The target is repetin, a protein from actinomycetes; the sequence used here may be just one domain of it. The binding site spans several strands and their neighboring loops, where aromatic and aliphatic side chains lie among exposed backbone groups.

Target sequence: MNALITLAATATLLTGISAVPGAAASPDAGGAKPTRSASVTGSAQIRYHPVPDDDIRFHFDVHAAPFTRPIPEAPSGLPTDARGTVRFSHVVEGTAYHAEAEVDCLLTGGPVATLTAIVTSTSHGHLPHGARLGFSVLDGNRDRMGFSWGLVDGRELRPCLAPAPFAETVRGDFTVRHVDVPLPD

Starting binder, a nanobody: EVQVVESGGGLVQPGGSLRLSCAASGFSTEVIDPIMGWYRQAPGNQHERVAIIFDAMLTGYPDSVKGRFTISRDNAKNTGYLQMNSLKSEDTAVYYCATFVQTRYRPLNDYWGQGTQVTVSS

This is the structural model for those sequences.
Amino acid sequence: MNALITLAATATLLTGISAVPGAAASPDAGGAKPTRSASVTGSAQIRYHPVPDDDIRFHFDVHAAPFTRPIPEAPSGLPTDARGTVRFSHVVEGTAYHAEAEVDCLLTGGPVATLTAIVTSTSHGHLPHGARLGFSVLDGNRDRMGFSWGLVDGRELRPCLAPAPFAETVRGDFTVRHVDVPLPD
Amino acid sequence: EVQVVESGGGLVQPGGSLRLSCAASGFSTEVIDPIMGWYRQAPGNQHERVAIIFDAMLTGYPDSVKGRFTISRDNAKNTGYLQMNSLKSEDTAVYYCATFVQTRYRPLNDYWGQGTQVTVSS
Repeated sequence: MNALITLAATATLLTGISAVPGAAASPDAGGAKPTRSASVTGSAQIRYHPVPDDDIRFHFDVHAAPFTRPIPEAPSGLPTDARGTVRFSHVVEGTAYHAEAEVDCLLTGGPVATLTAIVTSTSHGHLPHGARLGFSVLDGNRDRMGFSWGLVDGRELRPCLAPAPFAETVRGDFTVRHVDVPLPD
Repeated sequence: EVQVVESGGGLVQPGGSLRLSCAASGFSTEVIDPIMGWYRQAPGNQHERVAIIFDAMLTGYPDSVKGRFTISRDNAKNTGYLQMNSLKSEDTAVYYCATFVQTRYRPLNDYWGQGTQVTVSS
């Protein structure tokens, strides 16, 4: 069942230097083809019960990338490997606290997704860099999402571990595109 | 079972200080994003949030207590604190600790203590 790994050295090197300032933005014709990979995209403001009046927003740009993140336990990567970003913000006492995280895992099932992302930047040092955060999305009539900052005991979340989508969106929209993960031959 | 118990209330003169404690117990290792808040209710009034803390790093206060109240949390002890300084008669109320917890399998739930009385009078 294991495919033979062929170490074929392809010596195609193209170093493109592109310093094209002022390149015209490509017009987006409204007919983009559906992607063949699973994804979670969009932006929304949520209502979070402990602080129901706070301005809390999430932006997902998350795409499945199966077998692209090798680790020692899975040197070929995993079918749930993913790429992209989660950006989010929380306004507290008039100050917007921003963070960005790099996605490492996506799992979809119909209108539902779970994903994890690793914190790469914060506006105020308010989250630890390198922490794994969990997110879930339900793409329904009213979208919902779940999120976590970490476990109570401080242990790192495992990839794709996320809370249920407990929070309603109040503005904006999330879109989940489900595609079955590839199976081995 | 998750339990929340407040302590540290009492009678204090205006300008004085009190430190409230909120002991939480019964959390499983599945609990994610415990959020702690302090609320108060004076007779005839609705509950008012006076402090909230998100995973020990981000805090929020209403203008009525900003600069005078400080929330903190010791995650190793599952205990939160509200330091109240420069107390005024308007701070007289029953103070409640609330914790908001979720798991990957359960919706967000809130747990409240019984309350502790703070009385500010000469």

All structures and changes in binding described here are computed rather than measured. Numbering is sequential along each chain and follows no antibody scheme. The starting nanobody is the first lead, and each variant is made from the current lead and compared with it.

## P34S

As a result of P34S, predicted affinity increases. This CDR1 position only grazes the target, at V152 as proline and at L151 and V152 as serine. Nearby, however, binder I32 gains packing against target L157, L161 and A162, while binder L108 leaves target Y48. Removing the proline ring may let CDR1 settle more comfortably. P34S is carried forward.

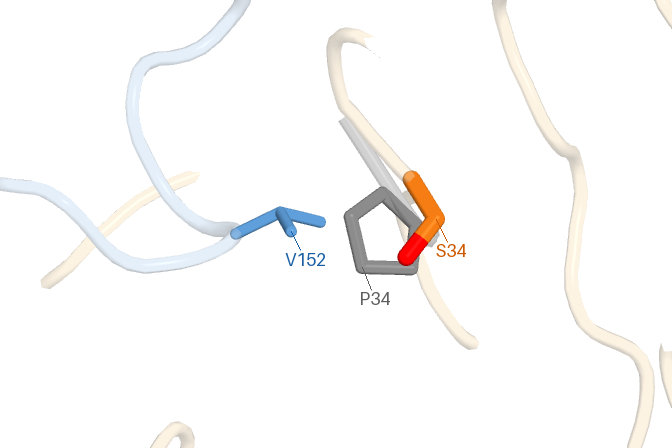
P34S beside target V152, with the old side chain gray, the new one orange and target residues blue. Each close-up shows one of several predicted models, with close polar atoms joined by dashes; the text counts only contacts that most of the models share.

## I35W+F54K+T103L

Provided I35W+F54K+T103L is present, the binder's hold is expected to loosen sharply. In the lead, I35 rests on target Y48, P50 and W149, F54 on target Y48, V51, H90 and W149, and T103 pairs its backbone with target A164. The variant cannot be placed reliably. Extra bulk or a charge in this largely aromatic patch may be responsible, but the changes are not separated.

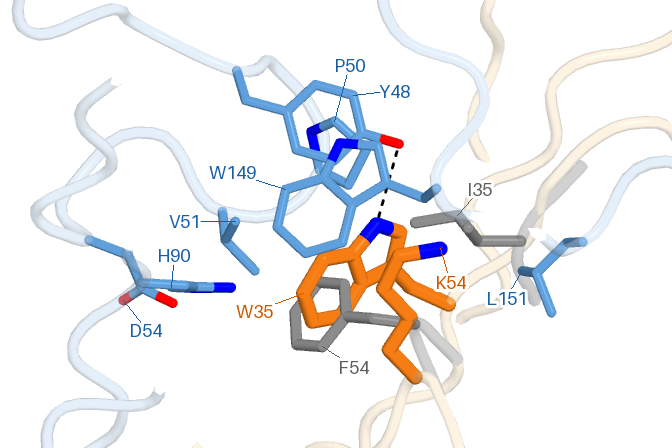
I35W and F54K among target Y48, P50, V51, H90 and W149.

## D33N+D55L+Y61L

When introduced into this binder, D33N+D55L+Y61L severely impairs predicted binding. The lead's D33 hydrogen-bonds to the target backbone from W149 to V152, D55 lies against target L127 and L151, and the Y61 backbone bonds to target E93. No dependable complex emerges for the variant. Asparagine may be a poor substitute for a carboxylate facing backbone amides, although either CDR2 change could also contribute.

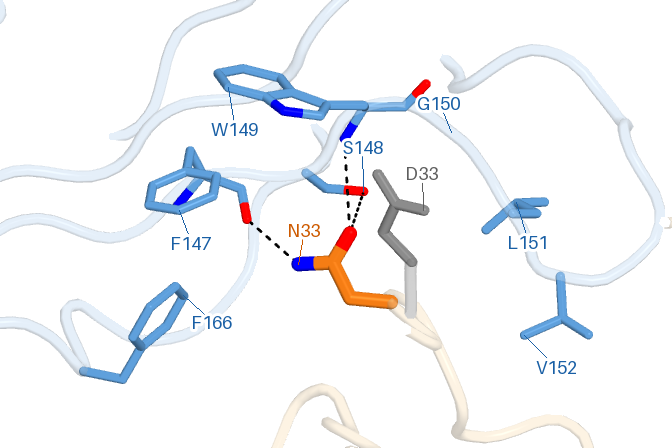
D33N beside the target stretch from F147 to V152.

## M57Q

With M57Q, computed affinity holds about level. Methionine and glutamine both lean on target H126, suggesting that this CDR2 contact accepts a polar chain of similar length. Binder D110 gains contact with target H49, and binder F54 loses target Y48. The lead keeps methionine.

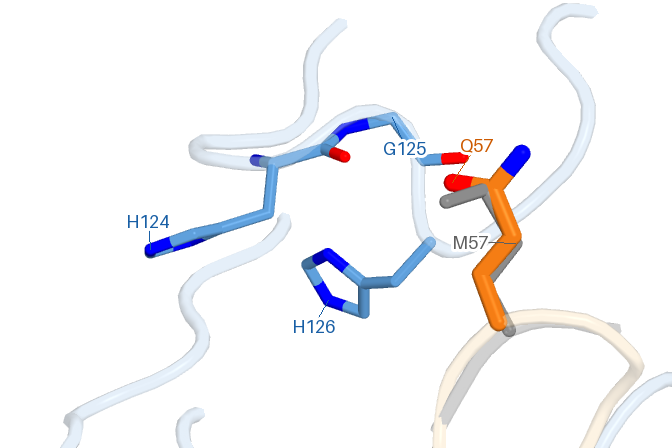
M57Q next to target H124, G125 and H126.

## I53E+G60D

With I53E+G60D in CDR2, the modelled hold loosens. I53 only brushes target L151, and glutamate finds no lasting partner. Aspartate at 60 meets target V92 more fully than glycine does, but brings a negative charge close to target E93. Repulsion is a plausible cost, especially as binder Y61 loses its backbone bond to E93, though I53E may share the blame. Neither change is kept.

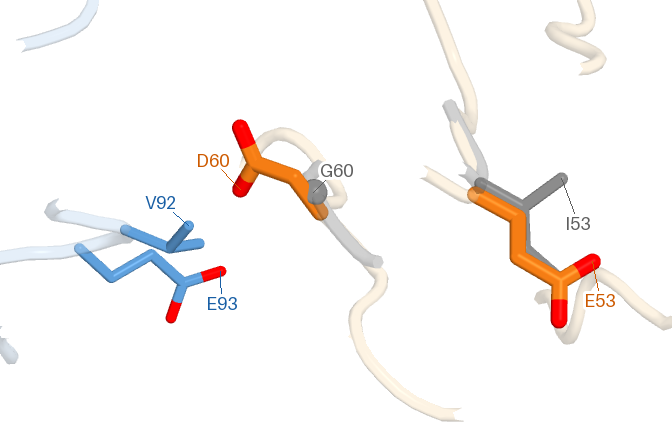
G60D and I53E, with target V92 and E93.

## F54K+F100L

Introducing F54K+F100L greatly weakens predicted binding. Two rings disappear: F54 from the target patch around V51 and H90, and CDR3's F100 from target H49 and P50. The new contacts are too uncertain to describe. This second setback involving F54K suggests that lysine suits the patch poorly, although it again comes with another change.

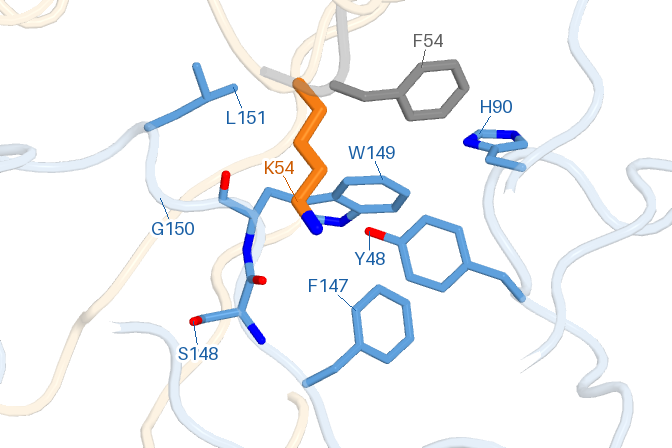
F54K near target Y48, H90 and W149, with the variant laid onto the earlier design's pose.

## D55T+R106D

As a result of D55T+R106D, predicted affinity rises. In CDR2, position 55 trades packing on target L127 and L151 for a hydrogen bond to the backbone of target H126, which binder L58 now also touches. In CDR3, R106 hardly reaches target A164, and aspartate makes no steady contact. Removing a charge from beside two leucines may help, but the benefit cannot be assigned to one change. The pair joins the current lead, despite the loss of binder D33's bond to target V152.

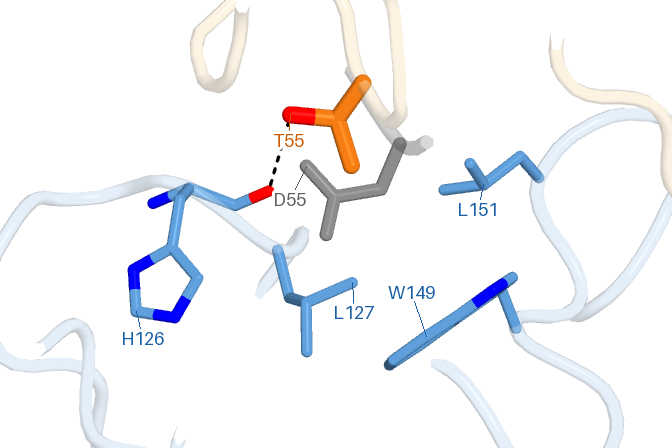
D55T with target H126, L127, W149 and L151.

## I32L

Provided I32L is present, the binder's grip is predicted to stay much the same. Isoleucine in CDR1 meets target L157, whereas leucine meets target L161, A162 and P163. One nonpolar contact appears to be exchanged for another of similar value. The lead retains I32.

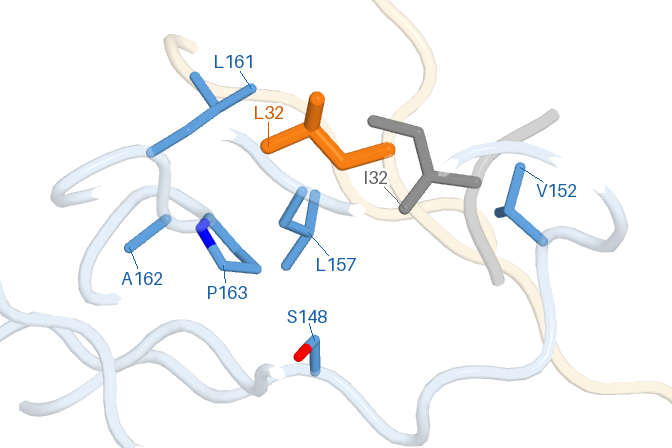
I32L among target L157, L161, A162 and P163.

## F100Y

When introduced alone, F100Y has little effect on computed binding. Either ring rests on target P50, a familiar pairing of aromatic and proline rings, and the added hydroxyl gains no evident partner. The lead is unchanged.

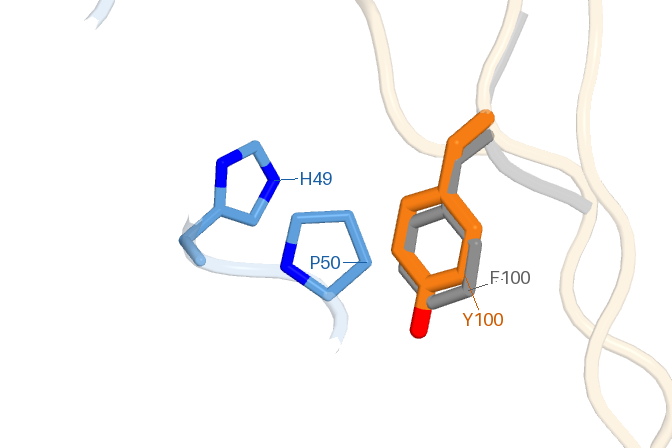
F100Y beside target H49 and P50.

## I32W+T55Y+P107Y

Following I32W+T55Y+P107Y, predicted affinity falls steeply. Each ring finds target contacts: W32 spreads over S148, L157 and L161 to P163, Y55 gives up the H126 bond to meet W149, L151 and V152, and Y107 lies on F166. Yet the binder shifts, and its D33 loses the backbone bonds to target W149 and G150, bonding instead to target Y48. The added bulk seems to displace interactions worth more than the new ones.

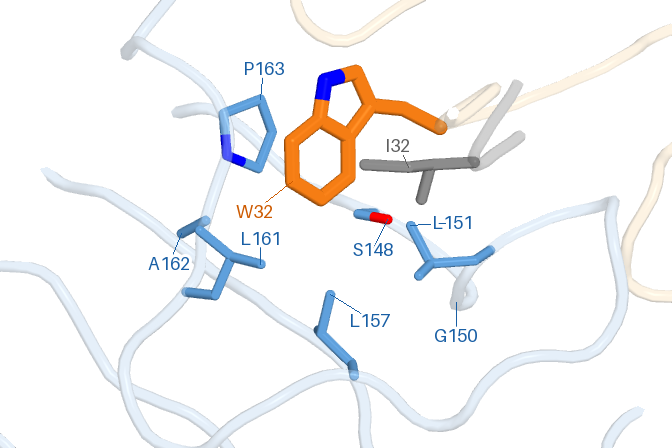
I32W with target S148, L157, L161, A162 and P163.

## F54N+T55F+L58Y

With F54N+T55F+L58Y present, the hold is expected to become far weaker. In the lead, this CDR2 stretch engages target V51 and H90 through F54, the target H126 backbone through T55, and target V92, Y97 and H126 through L58. The variant has no trustworthy placement, so lost packing at 54 and crowding at the other positions remain conjectures.

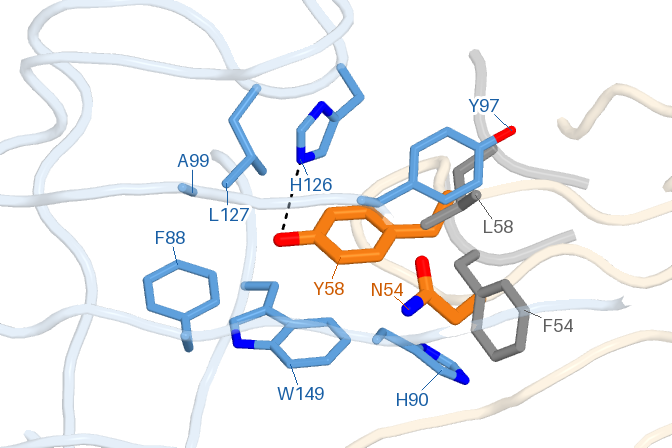
L58Y and F54N near target H90, Y97, H126 and W149.

## F100Y+R104L

Introduced together, F100Y+R104L impairs predicted binding. Y100 covers target H49 and P50, and L104 reaches target L161 where arginine has no stable contact. However, hydrogen bonds vanish between binder D33 and target G150, and between binder D110 and target H49. Since F100Y alone is neutral, R104L appears costly in this setting, perhaps because reaching L161 strains CDR3. The current lead stands.

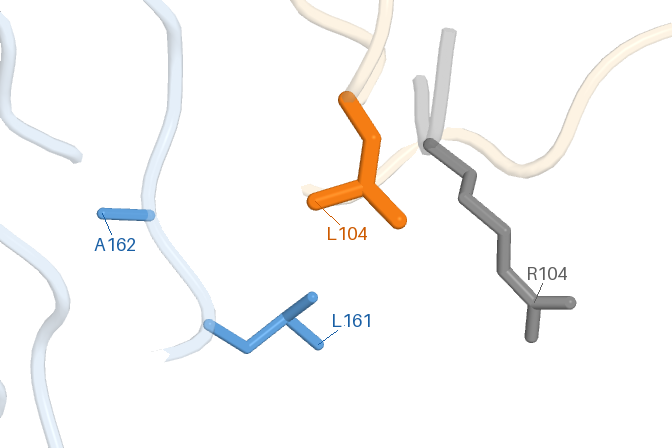
R104L beside target L161 and A162.

## I32D+P107I+L108W

As a result of I32D+P107I+L108W, computed affinity decreases. D32 swaps packing on target L157 for a backbone bond to target S148, I107 loses proline's faint touch on target F166, and W108 keeps leucine's target partners, Y48, H49, P50 and F166. The binder moves, breaking both its Y61 hydrogen bond and its K66 salt bridge to target E93. Those losses may explain the decline, and the variant is set aside.

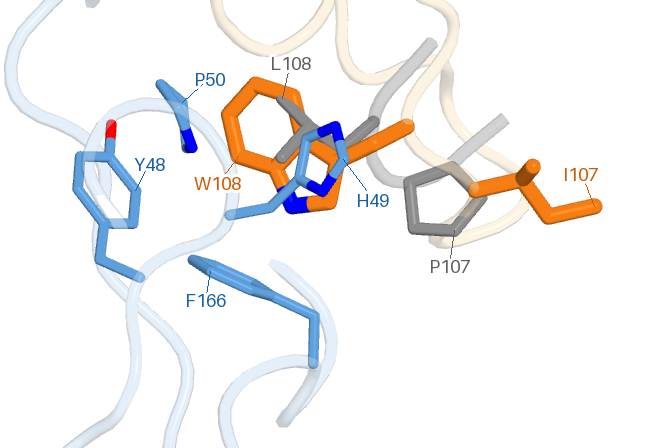
L108W and P107I with target Y48, H49, P50 and F166, the old binder laid onto the new pose.

## S34I+F54H+L108Y

Once S34I+F54H+L108Y is present, the predicted hold loosens drastically. The lead's S34 skims target V152, while F54 and L108 lie along the target's Y48 to V51 loop. No reliable arrangement is found for the variant. More polar rings may suit those packing sites poorly, or isoleucine may crowd CDR1.

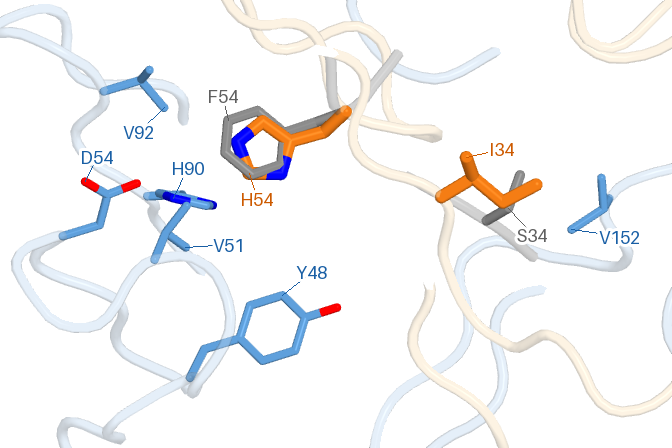
F54H and S34I with target Y48, V51, H90 and V152.

## F100Y+R104L+P107G

When introduced into this binder, F100Y+R104L+P107G improves predicted binding. Y100 stays on target P50, L104 again reaches target L161, and G107 lightly touches target P163 and A164 as well as F166. Binder I32 regains target A162. Only P107G distinguishes this variant from the unfavorable F100Y+R104L, so glycine makes the difference in this background. Its flexibility may let CDR3 seat the leucine without sacrificing hydrogen bonds elsewhere. All three changes are carried forward.

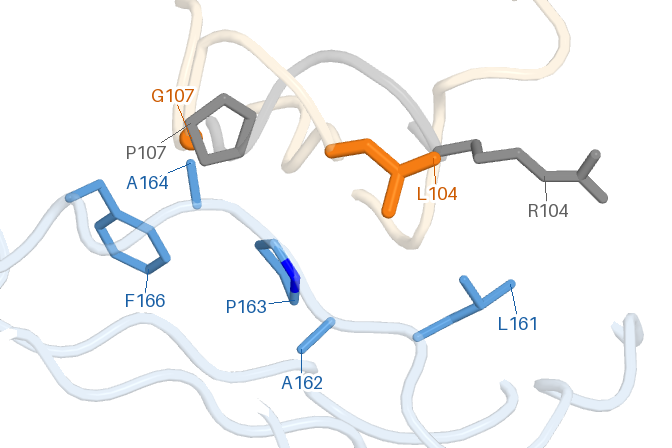
R104L and P107G with target L161 to A164 and F166, the old binder laid onto the new pose.

## D33V+T103Y+L108V

With D33V+T103Y+L108V, modelled affinity drops sharply. V33 merely brushes target Y48 and G150, lacking aspartate's bonds to the target backbone at W149 and G150. Y103 loses the backbone pairing with target A164, the shorter V108 no longer reaches target H49, and the binder shifts. Losing polar anchors in two loops is a likely cause. The changes are not kept.

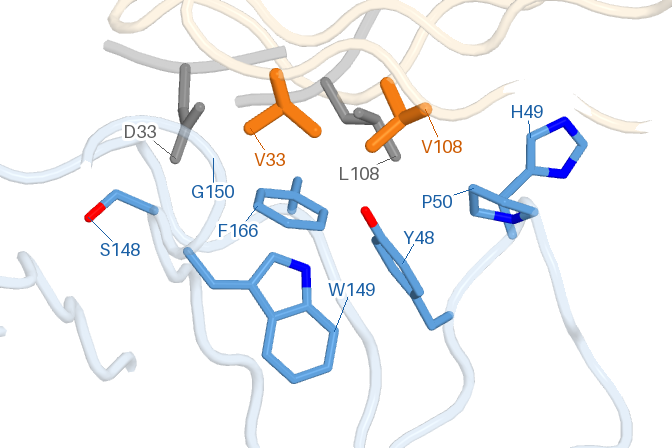
D33V and L108V with target Y48, H49, P50, W149, G150 and F166.

## The resulting design

The best design carries P34S+D55T+F100Y+R104L+R106D+P107G. It is predicted to bind far better than the starting nanobody, and its interface is modelled with confidence.

Final sequence: EVQVVESGGGLVQPGGSLRLSCAASGFSTEVIDSIMGWYRQAPGNQHERVAIIFTAMLTGYPDSVKGRFTISRDNAKNTGYLQMNSLKSEDTAVYYCATYVQTLYDGLNDYWGQGTQVTVSS

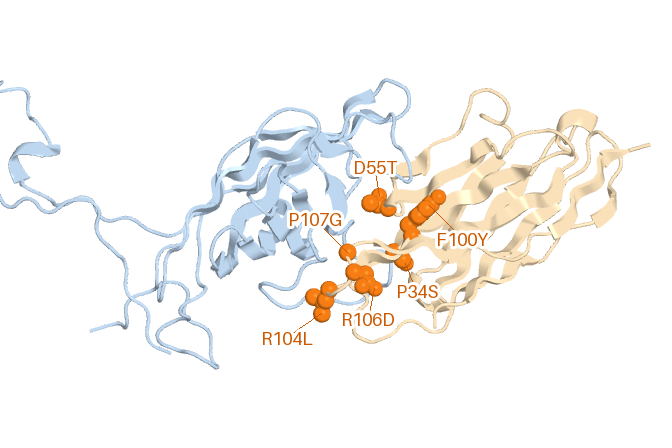
The whole final complex, with the target pale blue, the binder pale orange and side chains that differ from the start as orange spheres.

## What this target wants

The predictions favor a binder that hydrogen-bonds to the target's backbone: D33 to target W149 and G150, T55 to target H126, Q102 to target F147 and T103 to target A164. Binder Y61 and K66 secure target E93.

Around these anchors, they favor nonpolar packing. Aliphatic side chains at binder 32, 35, 58 and 108 accompany phenylalanine at 54, and either phenylalanine or tyrosine at 100 covers target P50. Serine at binder 34 is preferred to proline, and leucine at 104 is favored only alongside glycine at 107.

The models argue against an acid near target E93, several added bulky rings, and replacement of binder D33 or F54. These cautions all come from combined changes, so the cost of each alone remains uncertain.